Biochemist: The target is the C2 domain of human dysferlin: GVNRPTISCIFDYGNRYHLRCYMYQARDLAAMDKDSFSDPYAIVSFLHQSQKTVVVKNTLNPTWDQTLIFYEIEIFGEPATVAEQPPSIVVELYDHDTYGADEFMGRCICQPSLERMPRLAWFPLTR

The starting antibody Fv, numbered sequentially along each chain, is: VH: QVQLQQSGPRLVRPSQTLSLTCAISGDSIDSSGGSWSWIRQSPSRGLEWLGRTPVRSNGLNYYAVSVKSRITVNPDTSRNQFTLQLNSVTPEDTALYYCAREGYSGLGGYYFDYWGQGTLVTVSS VL: QSALTQPASVSGSPGQSITISCTGTSSDIGDLGFVSWYQQHPDKAPKVLLYDVSNRPSGVSSRFSGSKSGNTASLTISGLQAEDQADYHCSSYPTIRSTVFGGGTKLTVL

This is the structural model for those sequences.
Amino acid sequence: GVNRPTISCIFDYGNRYHLRCYMYQARDLAAMDKDSFSDPYAIVSFLHQSQKTVVVKNTLNPTWDQTLIFYEIEIFGEPATVAEQPPSIVVELYDHDTYGADEFMGRCICQPSLERMPRLAWFPLTR
Amino acid sequence: QVQLQQSGPRLVRPSQTLSLTCAISGDSIDSSGGSWSWIRQSPSRGLEWLGRTPVRSNGLNYYAVSVKSRITVNPDTSRNQFTLQLNSVTPEDTALYYCAREGYSGLGGYYFDYWGQGTLVTVSS
Amino acid sequence: QSALTQPASVSGSPGQSITISCTGTSSDIGDLGFVSWYQQHPDKAPKVLLYDVSNRPSGVSSRFSGSKSGNTASLTISGLQAEDQADYHCSSYPTIRSTVFGGGTKLTVL
């Protein structure tokens, strides 16, 4: 199915950055089993850091409304070049399973913004 | 220059815990560019990824499903090293064990840009 | 059994080009294709040749090139030299929870 998490990211200018990921919601997630519930959460990775959202139980349309902050980000290169082609943010969605392996539901690749104001956007999931 | 130096026992009895250490020089384990893995190699299975620790991820580590119930990877920032513990070993865990640093692709993926020298671990009674 | 399928062996003469394939499922390789290749000489640790299908790290000869079509990645070694005789492994990074390898390919330089 079509899966669309909402992500908004901000860099803080200086020798070091932090990335703020505003993880609002996903909609229309595909059920892993046709008649089963999903307990979705997201893992957000940037460079060599990763964080996850809380699990929202029993829904294909989770609202996390959660901010993930990645501290002490070091990015090499000229700032203008980095702003044009920043490293990618990877968001992976999973269906939590208490007794088994969590199931991968899809992924989106997002670009961070060096703007100080967050922007809401929909990103389609792929496999 | 980044170097990974492995240490640990070469013989472990079945049902015991395999413990290996990977000491890092030329880099800091908790740098923003650091993520670290254990990989093993055997004639029957080839190369097999076991787990990774992206150290600055608030303790989130990731393990291969095949060993998830038995494996722990622990970073030690004060000693600039990381360890592998694999519990309840059997002869099928006999392999050449490597530690490796993960490079970041820029597009969201990882690859292994520096490897330790390898430690052959035999599990037998 | 390896998640990625490689031929067990390939051979070539000095100066020739050879290609080693690496095939997986769509979940193991997929459209994003974080595929890397490693060279391993006897009794040595693997050394990275390519990442992201076709990118060469600094210090890797331009004789090594890579491509991907669908769920099959390929390593091409041009101008074969005696020192290219080694094992070659492909790897894929499907998610942060997983990394998979091919079974390896032994290259013999005749």

Structural biologist: All structures and binding outcomes here are computed predictions, untested by experiment.

Biochemist: What happens with H:glycine 33 to serine, H:serine 57 to threonine and H:glycine 103 to glutamate in the heavy chain?

Structural biologist: The H:Gly33 backbone hydrogen-bonds to target His48, which H:Gly103 grazes, and H:Ser57 bonds to target Ser50. Predicted affinity is essentially unchanged. Those bonds disappear, but a new one from the H:Ser32 backbone to His48 may compensate. Target residues, like these, carry no chain prefix.

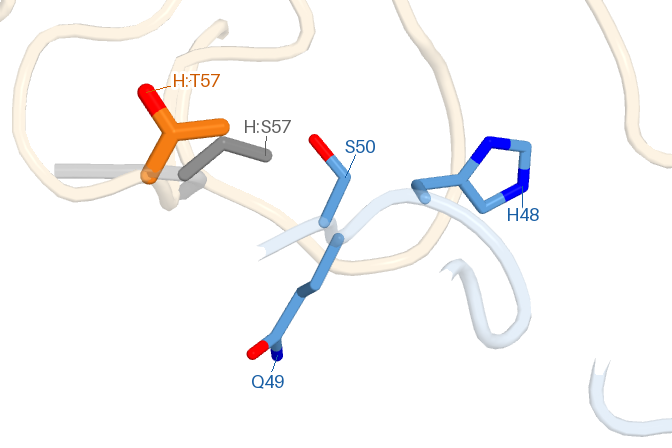
H:serine 57 to threonine is shown with the old side chain gray, the new one orange, and target His48, Gln49 and Ser50 blue. The close-ups each come from a single predicted structure, whose polar contacts are dashed; the description keeps to bonds found in a majority of the models.

Biochemist: And L:isoleucine 96 to valine in the light chain?

Structural biologist: L:Ile96 rests against Ile43 and Glu92, and its backbone bonds to Glu92. Predicted affinity decreases sharply. No reliable binding arrangement emerges, suggesting that isoleucine's extra carbon provides important packing.

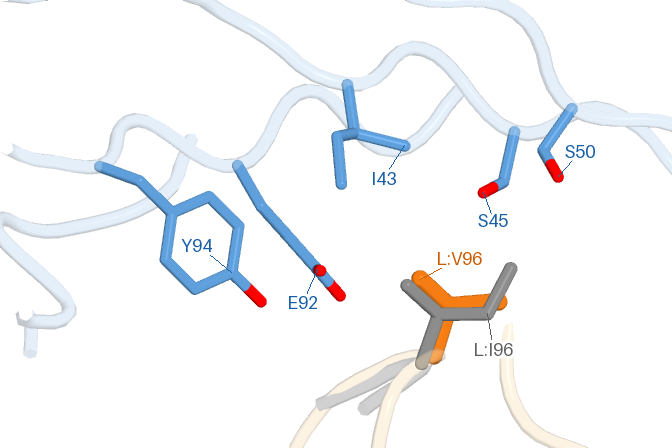
L:isoleucine 96 to valine is shown with target Ile43, Glu92 and Tyr94.

Biochemist: What about H:glycine 33 to tyrosine, H:leucine 107 to tyrosine and H:tyrosine 110 to glutamine?

Structural biologist: H:Gly33 bonds to His48, H:Leu107 skims Ser88, Val90 and Ile109, and H:Tyr110 lies against Leu47 and His48, bonding to the Leu47 backbone. The variant performs about equally in silico. H:Tyr33 reaches Leu47 and Phe76, perhaps offsetting H:Gln110 keeping only His48, while H:Tyr107 stays peripheral.

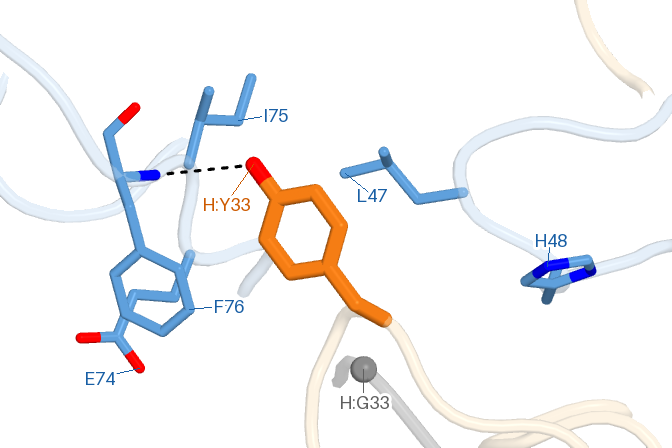
H:glycine 33 to tyrosine is shown with target Leu47, His48 and Phe76.

Biochemist: How about H:proline 54 to leucine with L:arginine 97 to leucine?

Structural biologist: H:Pro54 brushes His48 and Ser50. L:Arg97 bonds to Tyr41, contacts Tyr94 and forms a salt bridge with Asp102. Predicted affinity holds steady. H:Leu54 covers His48 through Ser50 and L:Leu97 meets Ile43 and Tyr94, so packing may replace the lost polar interactions.

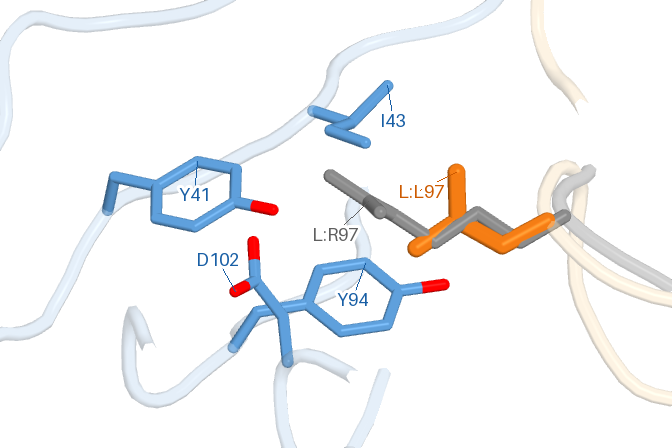
L:arginine 97 to leucine is shown with target Tyr41, Ile43, Tyr94 and Asp102.

Biochemist: And H:arginine 56 to tyrosine with H:tyrosine 104 to phenylalanine?

Structural biologist: H:Arg56, though near positive Arg16, contacts Gln49 and holds Glu72 by a salt bridge and a bond to its backbone. H:Tyr104 contacts Leu47, His48 and Pro87 and bonds to the Ser88 backbone. This variant badly underperforms in silico and cannot be placed reliably. Either mutation could remove an important hydrogen bond.

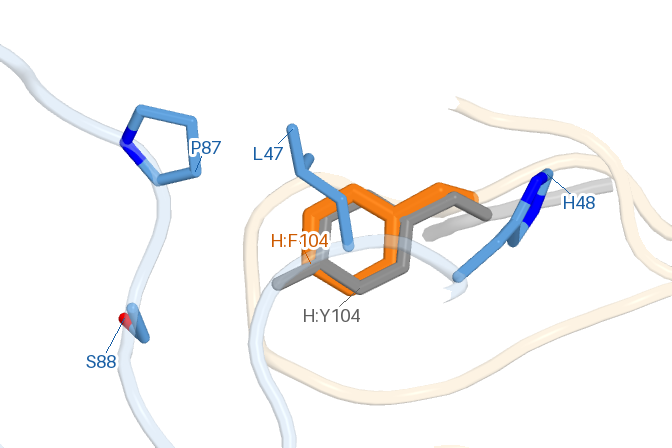
H:tyrosine 104 to phenylalanine is shown with target Leu47, His48, Pro87 and Ser88.

Biochemist: What does H:glycine 34 to threonine do?

Structural biologist: H:Gly34 only grazes His48. Predicted affinity stays level. Threonine also makes little contact, and the H:Gly33 backbone bond shifts from His48 to Leu47, so the loop seems to accommodate it.

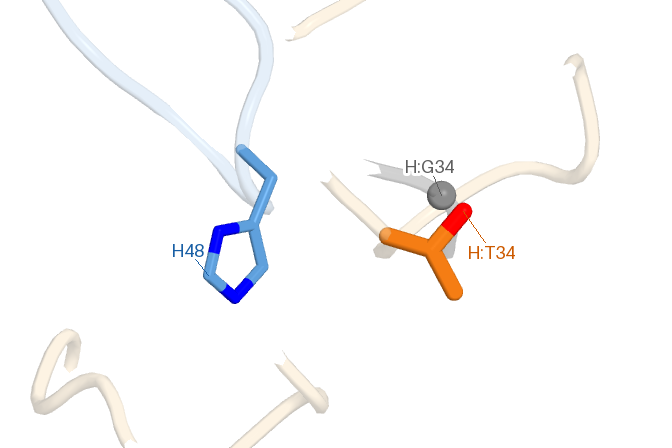
H:glycine 34 to threonine is shown with target His48.

Biochemist: And that same mutation with H:serine 32 to tyrosine?

Structural biologist: H:Ser32 lightly touches Leu47, His48, Glu72 and Glu74, and H:Gly34 grazes His48. Predicted affinity decreases greatly, leaving no trustworthy model of the complex. Since threonine alone is tolerated, the bulky tyrosine probably crowds this loop, by itself or together with threonine.

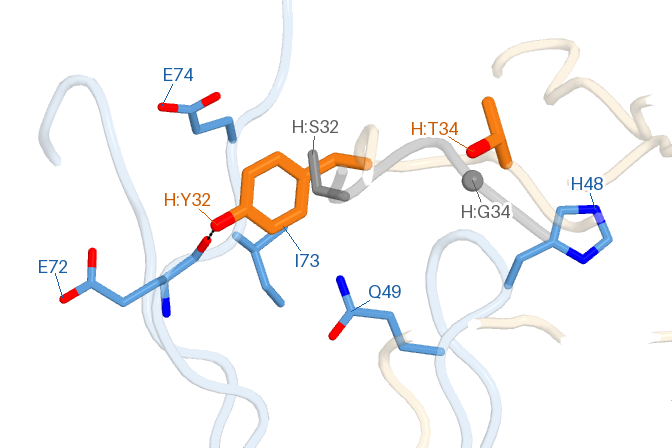
H:serine 32 to tyrosine and H:glycine 34 to threonine are shown with target His48, Glu72 and Glu74.

Biochemist: What about H:leucine 107 to glutamate with L:arginine 97 to methionine?

Structural biologist: H:Leu107 skims Ser88, Val90 and Ile109, while L:Arg97 engages Tyr41, Tyr94 and Asp102. Predicted affinity increases, making this the best design so far. H:Glu107 has no persistent contact, and L:Met97 nestles against both tyrosines. Flexible methionine may suit those rings, and glutamate may suit solvent exposure, but their contributions cannot be separated.

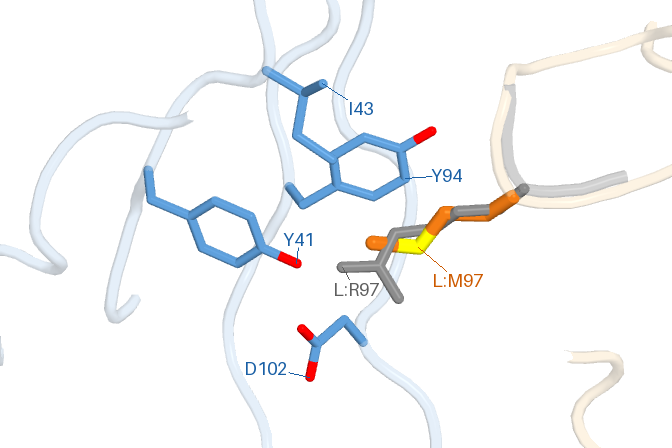
L:arginine 97 to methionine is shown with target Tyr41, Tyr94 and Asp102.

Biochemist: From there, what about L:threonine 95 to arginine?

Structural biologist: L:Thr95 contacts Glu92 and Phe104 and bonds to Tyr94. The variant ties in silico. Arginine lies along Tyr94 and Phe104 without forming a salt bridge to Glu92, apparently an even exchange.

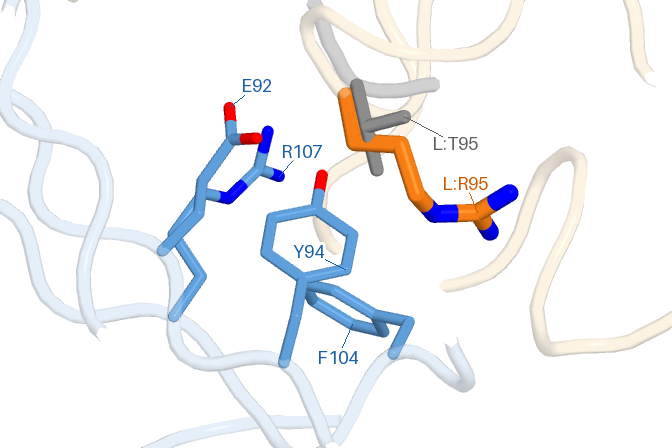
L:threonine 95 to arginine is shown with target Glu92, Tyr94 and Phe104.

Biochemist: And H:proline 54 to tyrosine, H:glutamate 102 to glutamine and L:serine 98 to asparagine?

Structural biologist: H:Pro54 brushes His48 and Ser50, H:Glu102 grazes His48, and L:Ser98 has no lasting contact. The variant outperforms the best design so far in silico, so all three carry forward. H:Tyr54 covers His48 through Ser50, the other two remain peripheral, and H:Ser35 gains a bond to His48. The ring may fill space well, but leucine reaches the same residues in a variant with no gain, so the credit is uncertain.

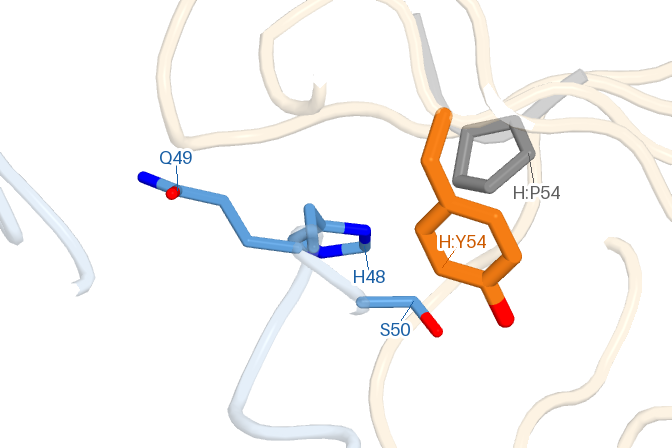
H:proline 54 to tyrosine is shown with target His48, Gln49 and Ser50.

Biochemist: What does L:proline 94 to glutamate do?

Structural biologist: L:Pro94 bonds to Arg107 through its backbone. Predicted affinity hardly moves. Glutamate keeps that bond and adds no salt bridge, suggesting that the backbone is what matters here.

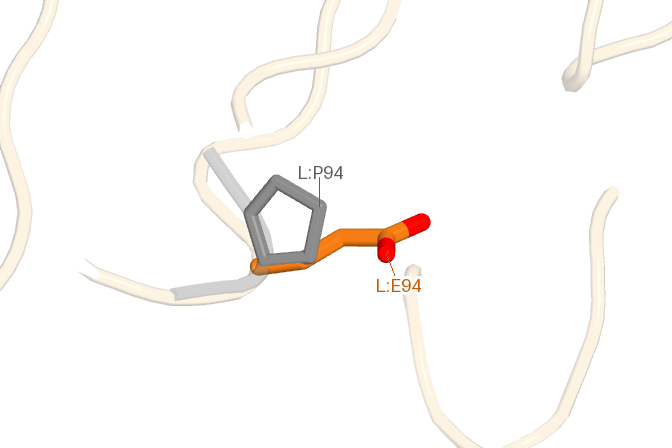
L:proline 94 to glutamate is shown with no target residue near enough to draw.

Biochemist: How about H:leucine 60 to tyrosine with L:threonine 95 to tyrosine?

Structural biologist: H:Leu60 lies across Ser50, Gln51 and Lys52, and L:Thr95 now contacts just Phe104. Predicted affinity decreases. L:Tyr95 adds Tyr94, but H:Tyr60 and H:Tyr54 both lose Ser50. The added bulk may unseat the heavy chain from that strand, though either mutation could be responsible.

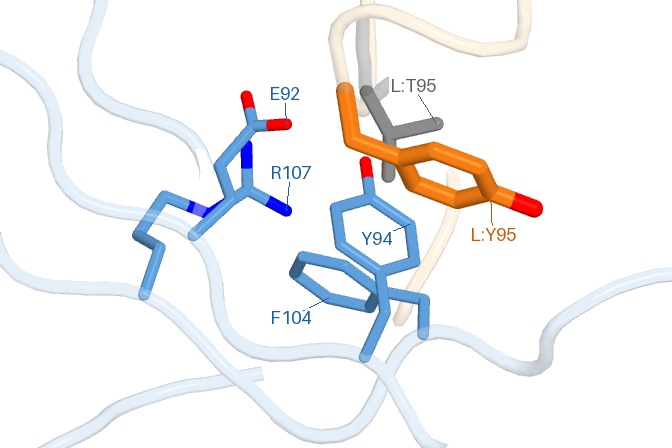
L:threonine 95 to tyrosine is shown with target Glu92, Tyr94 and Phe104.

Biochemist: And H:glycine 33 to serine by itself?

Structural biologist: H:Gly33 now only grazes His48. Predicted affinity increases slightly, and this becomes the best design so far. Serine makes equally little contact, while L:Asp31 regains a contact with Arg127. The local contacts do not explain the gain.

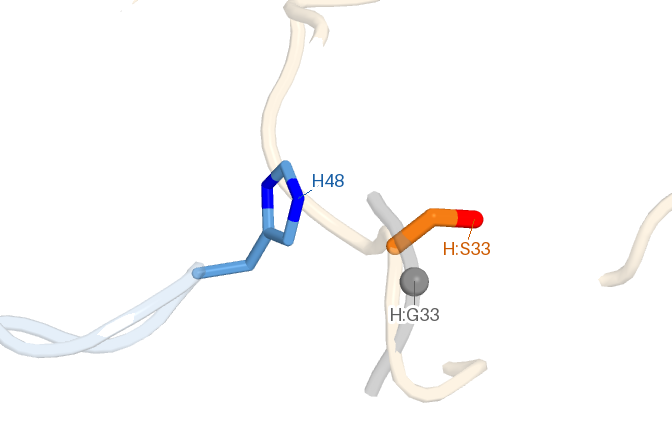
H:glycine 33 to serine is shown with target His48.

Biochemist: What about H:glycine 106 to tryptophan, H:tyrosine 110 to glutamine and L:threonine 95 to phenylalanine?

Structural biologist: H:Gly106 pairs backbones with Ser88, H:Tyr110 holds Leu47 and His48, and L:Thr95 meets Phe104. The variant underperforms in silico. H:Trp106 reaches Ile75, Val82, Pro86 and Pro87, and L:Phe95 adds Glu92, but H:Gln110 disengages and H:Ser35 loses His48. The losses around His48 may outweigh the new packing.

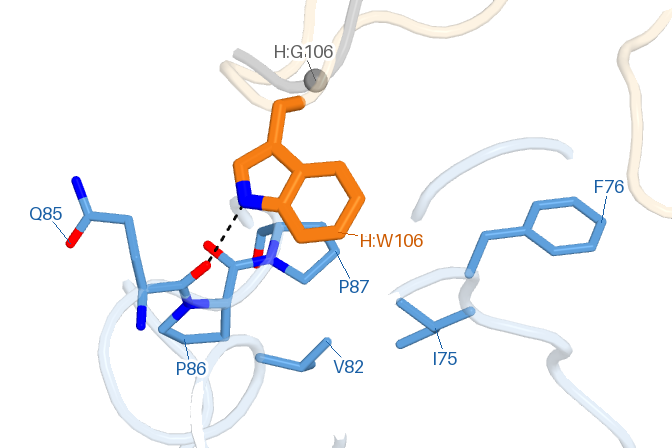
H:glycine 106 to tryptophan is shown with target Ile75, Val82, Pro86 and Pro87.

Biochemist: And H:arginine 56 to histidine?

Structural biologist: H:Arg56 contacts Gln49 and bonds to the Glu72 backbone. Predicted affinity decreases steeply. Histidine keeps only Gln49, and the bonds from H:Ser32 to Glu74 and H:Ser35 to His48 vanish too. It probably lacks the reach to secure this edge of the site.

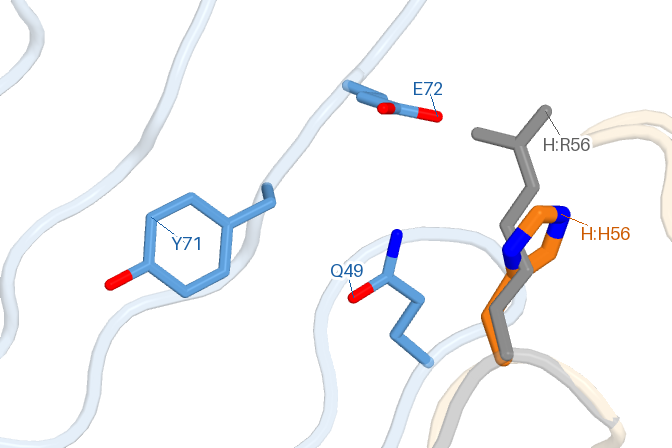
H:arginine 56 to histidine is shown with target Gln49, Tyr71 and Glu72.

Biochemist: What happens with H:tyrosine 54 to serine and H:glutamine 102 to asparagine?

Structural biologist: H:Tyr54 covers His48 through Ser50, and H:Gln102 brushes His48. In silico, the pair underperforms. H:Ser54 trades that packing for a bond to the His48 backbone, while H:Asn102 remains marginal. Losing the ring plausibly hurts, but the shorter amide may contribute.

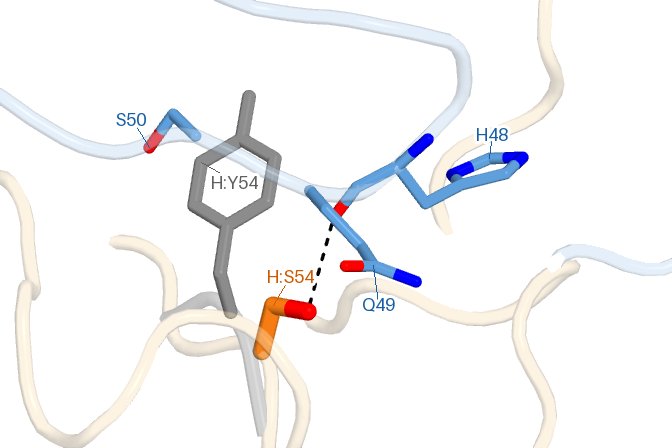
H:tyrosine 54 to serine is shown with target His48, Gln49 and Ser50.

Biochemist: And H:glutamine 102 to serine?

Structural biologist: H:Gln102 makes only glancing contact with His48. Predicted affinity decreases. Serine's contact is similarly faint, but H:Ser35 loses its hold on His48, so glutamine may support that interaction indirectly.

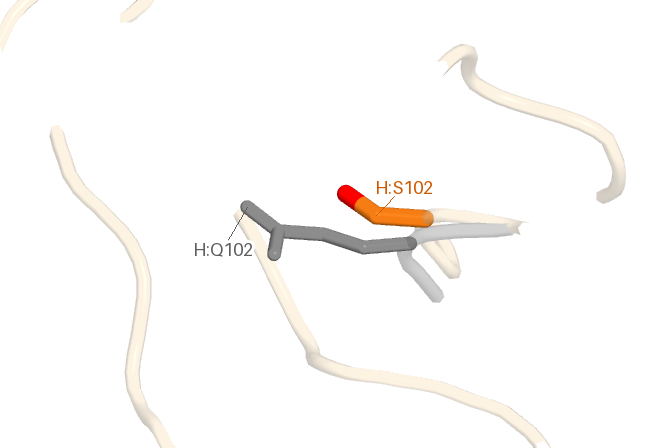
H:glutamine 102 to serine is shown with no target residue near enough to draw.

Biochemist: Which design is best overall?

Structural biologist: The one combining H:Ser33, H:Tyr54, H:Gln102, H:Glu107, L:Met97 and L:Asn98. It far outperforms the start in silico, with moderate confidence in its modelled interface. Its sequence is: VH: QVQLQQSGPRLVRPSQTLSLTCAISGDSIDSSSGSWSWIRQSPSRGLEWLGRTYVRSNGLNYYAVSVKSRITVNPDTSRNQFTLQLNSVTPEDTALYYCARQGYSGEGGYYFDYWGQGTLVTVSS VL: QSALTQPASVSGSPGQSITISCTGTSSDIGDLGFVSWYQQHPDKAPKVLLYDVSNRPSGVSSRFSGSKSGNTASLTISGLQAEDQADYHCSSYPTIMNTVFGGGTKLTVL

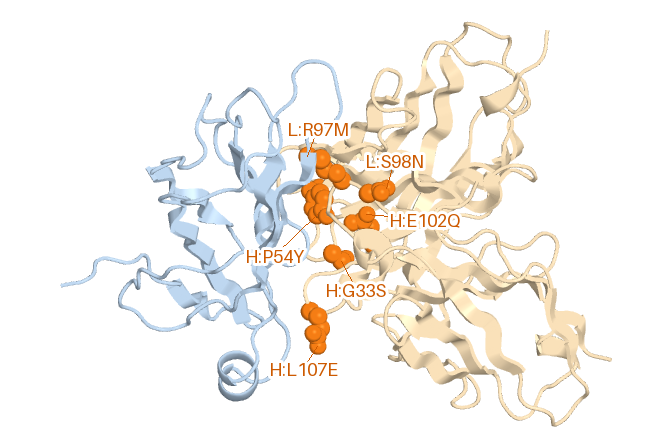
The final complex is shown with the target pale blue, the binder pale orange and the mutated side chains as orange spheres.

Biochemist: What does this target want from a binder?

Structural biologist: The predictions favor surrounding Leu47 through Ser50 with aromatic H:Tyr54, H:Tyr104 and H:Tyr110, while small, polar H:Ser35 bonds to His48, apparently supported by H:Gln102. They favor a long hydrogen-bond donor, H:Arg56, reaching Glu72. Across the strands, they favor packing by H:Leu60 and H:Tyr62, with hydrophobic L:Ile96 against Ile43 and L:Met97 against Tyr94.

They disfavor shortening H:Arg56, L:Ile96 or H:Gln102. Less certainly, because those mutations come in combinations, they disfavor large rings replacing H:Ser32, H:Leu60 or L:Thr95, and new packing gained at the expense of the contacts around His48.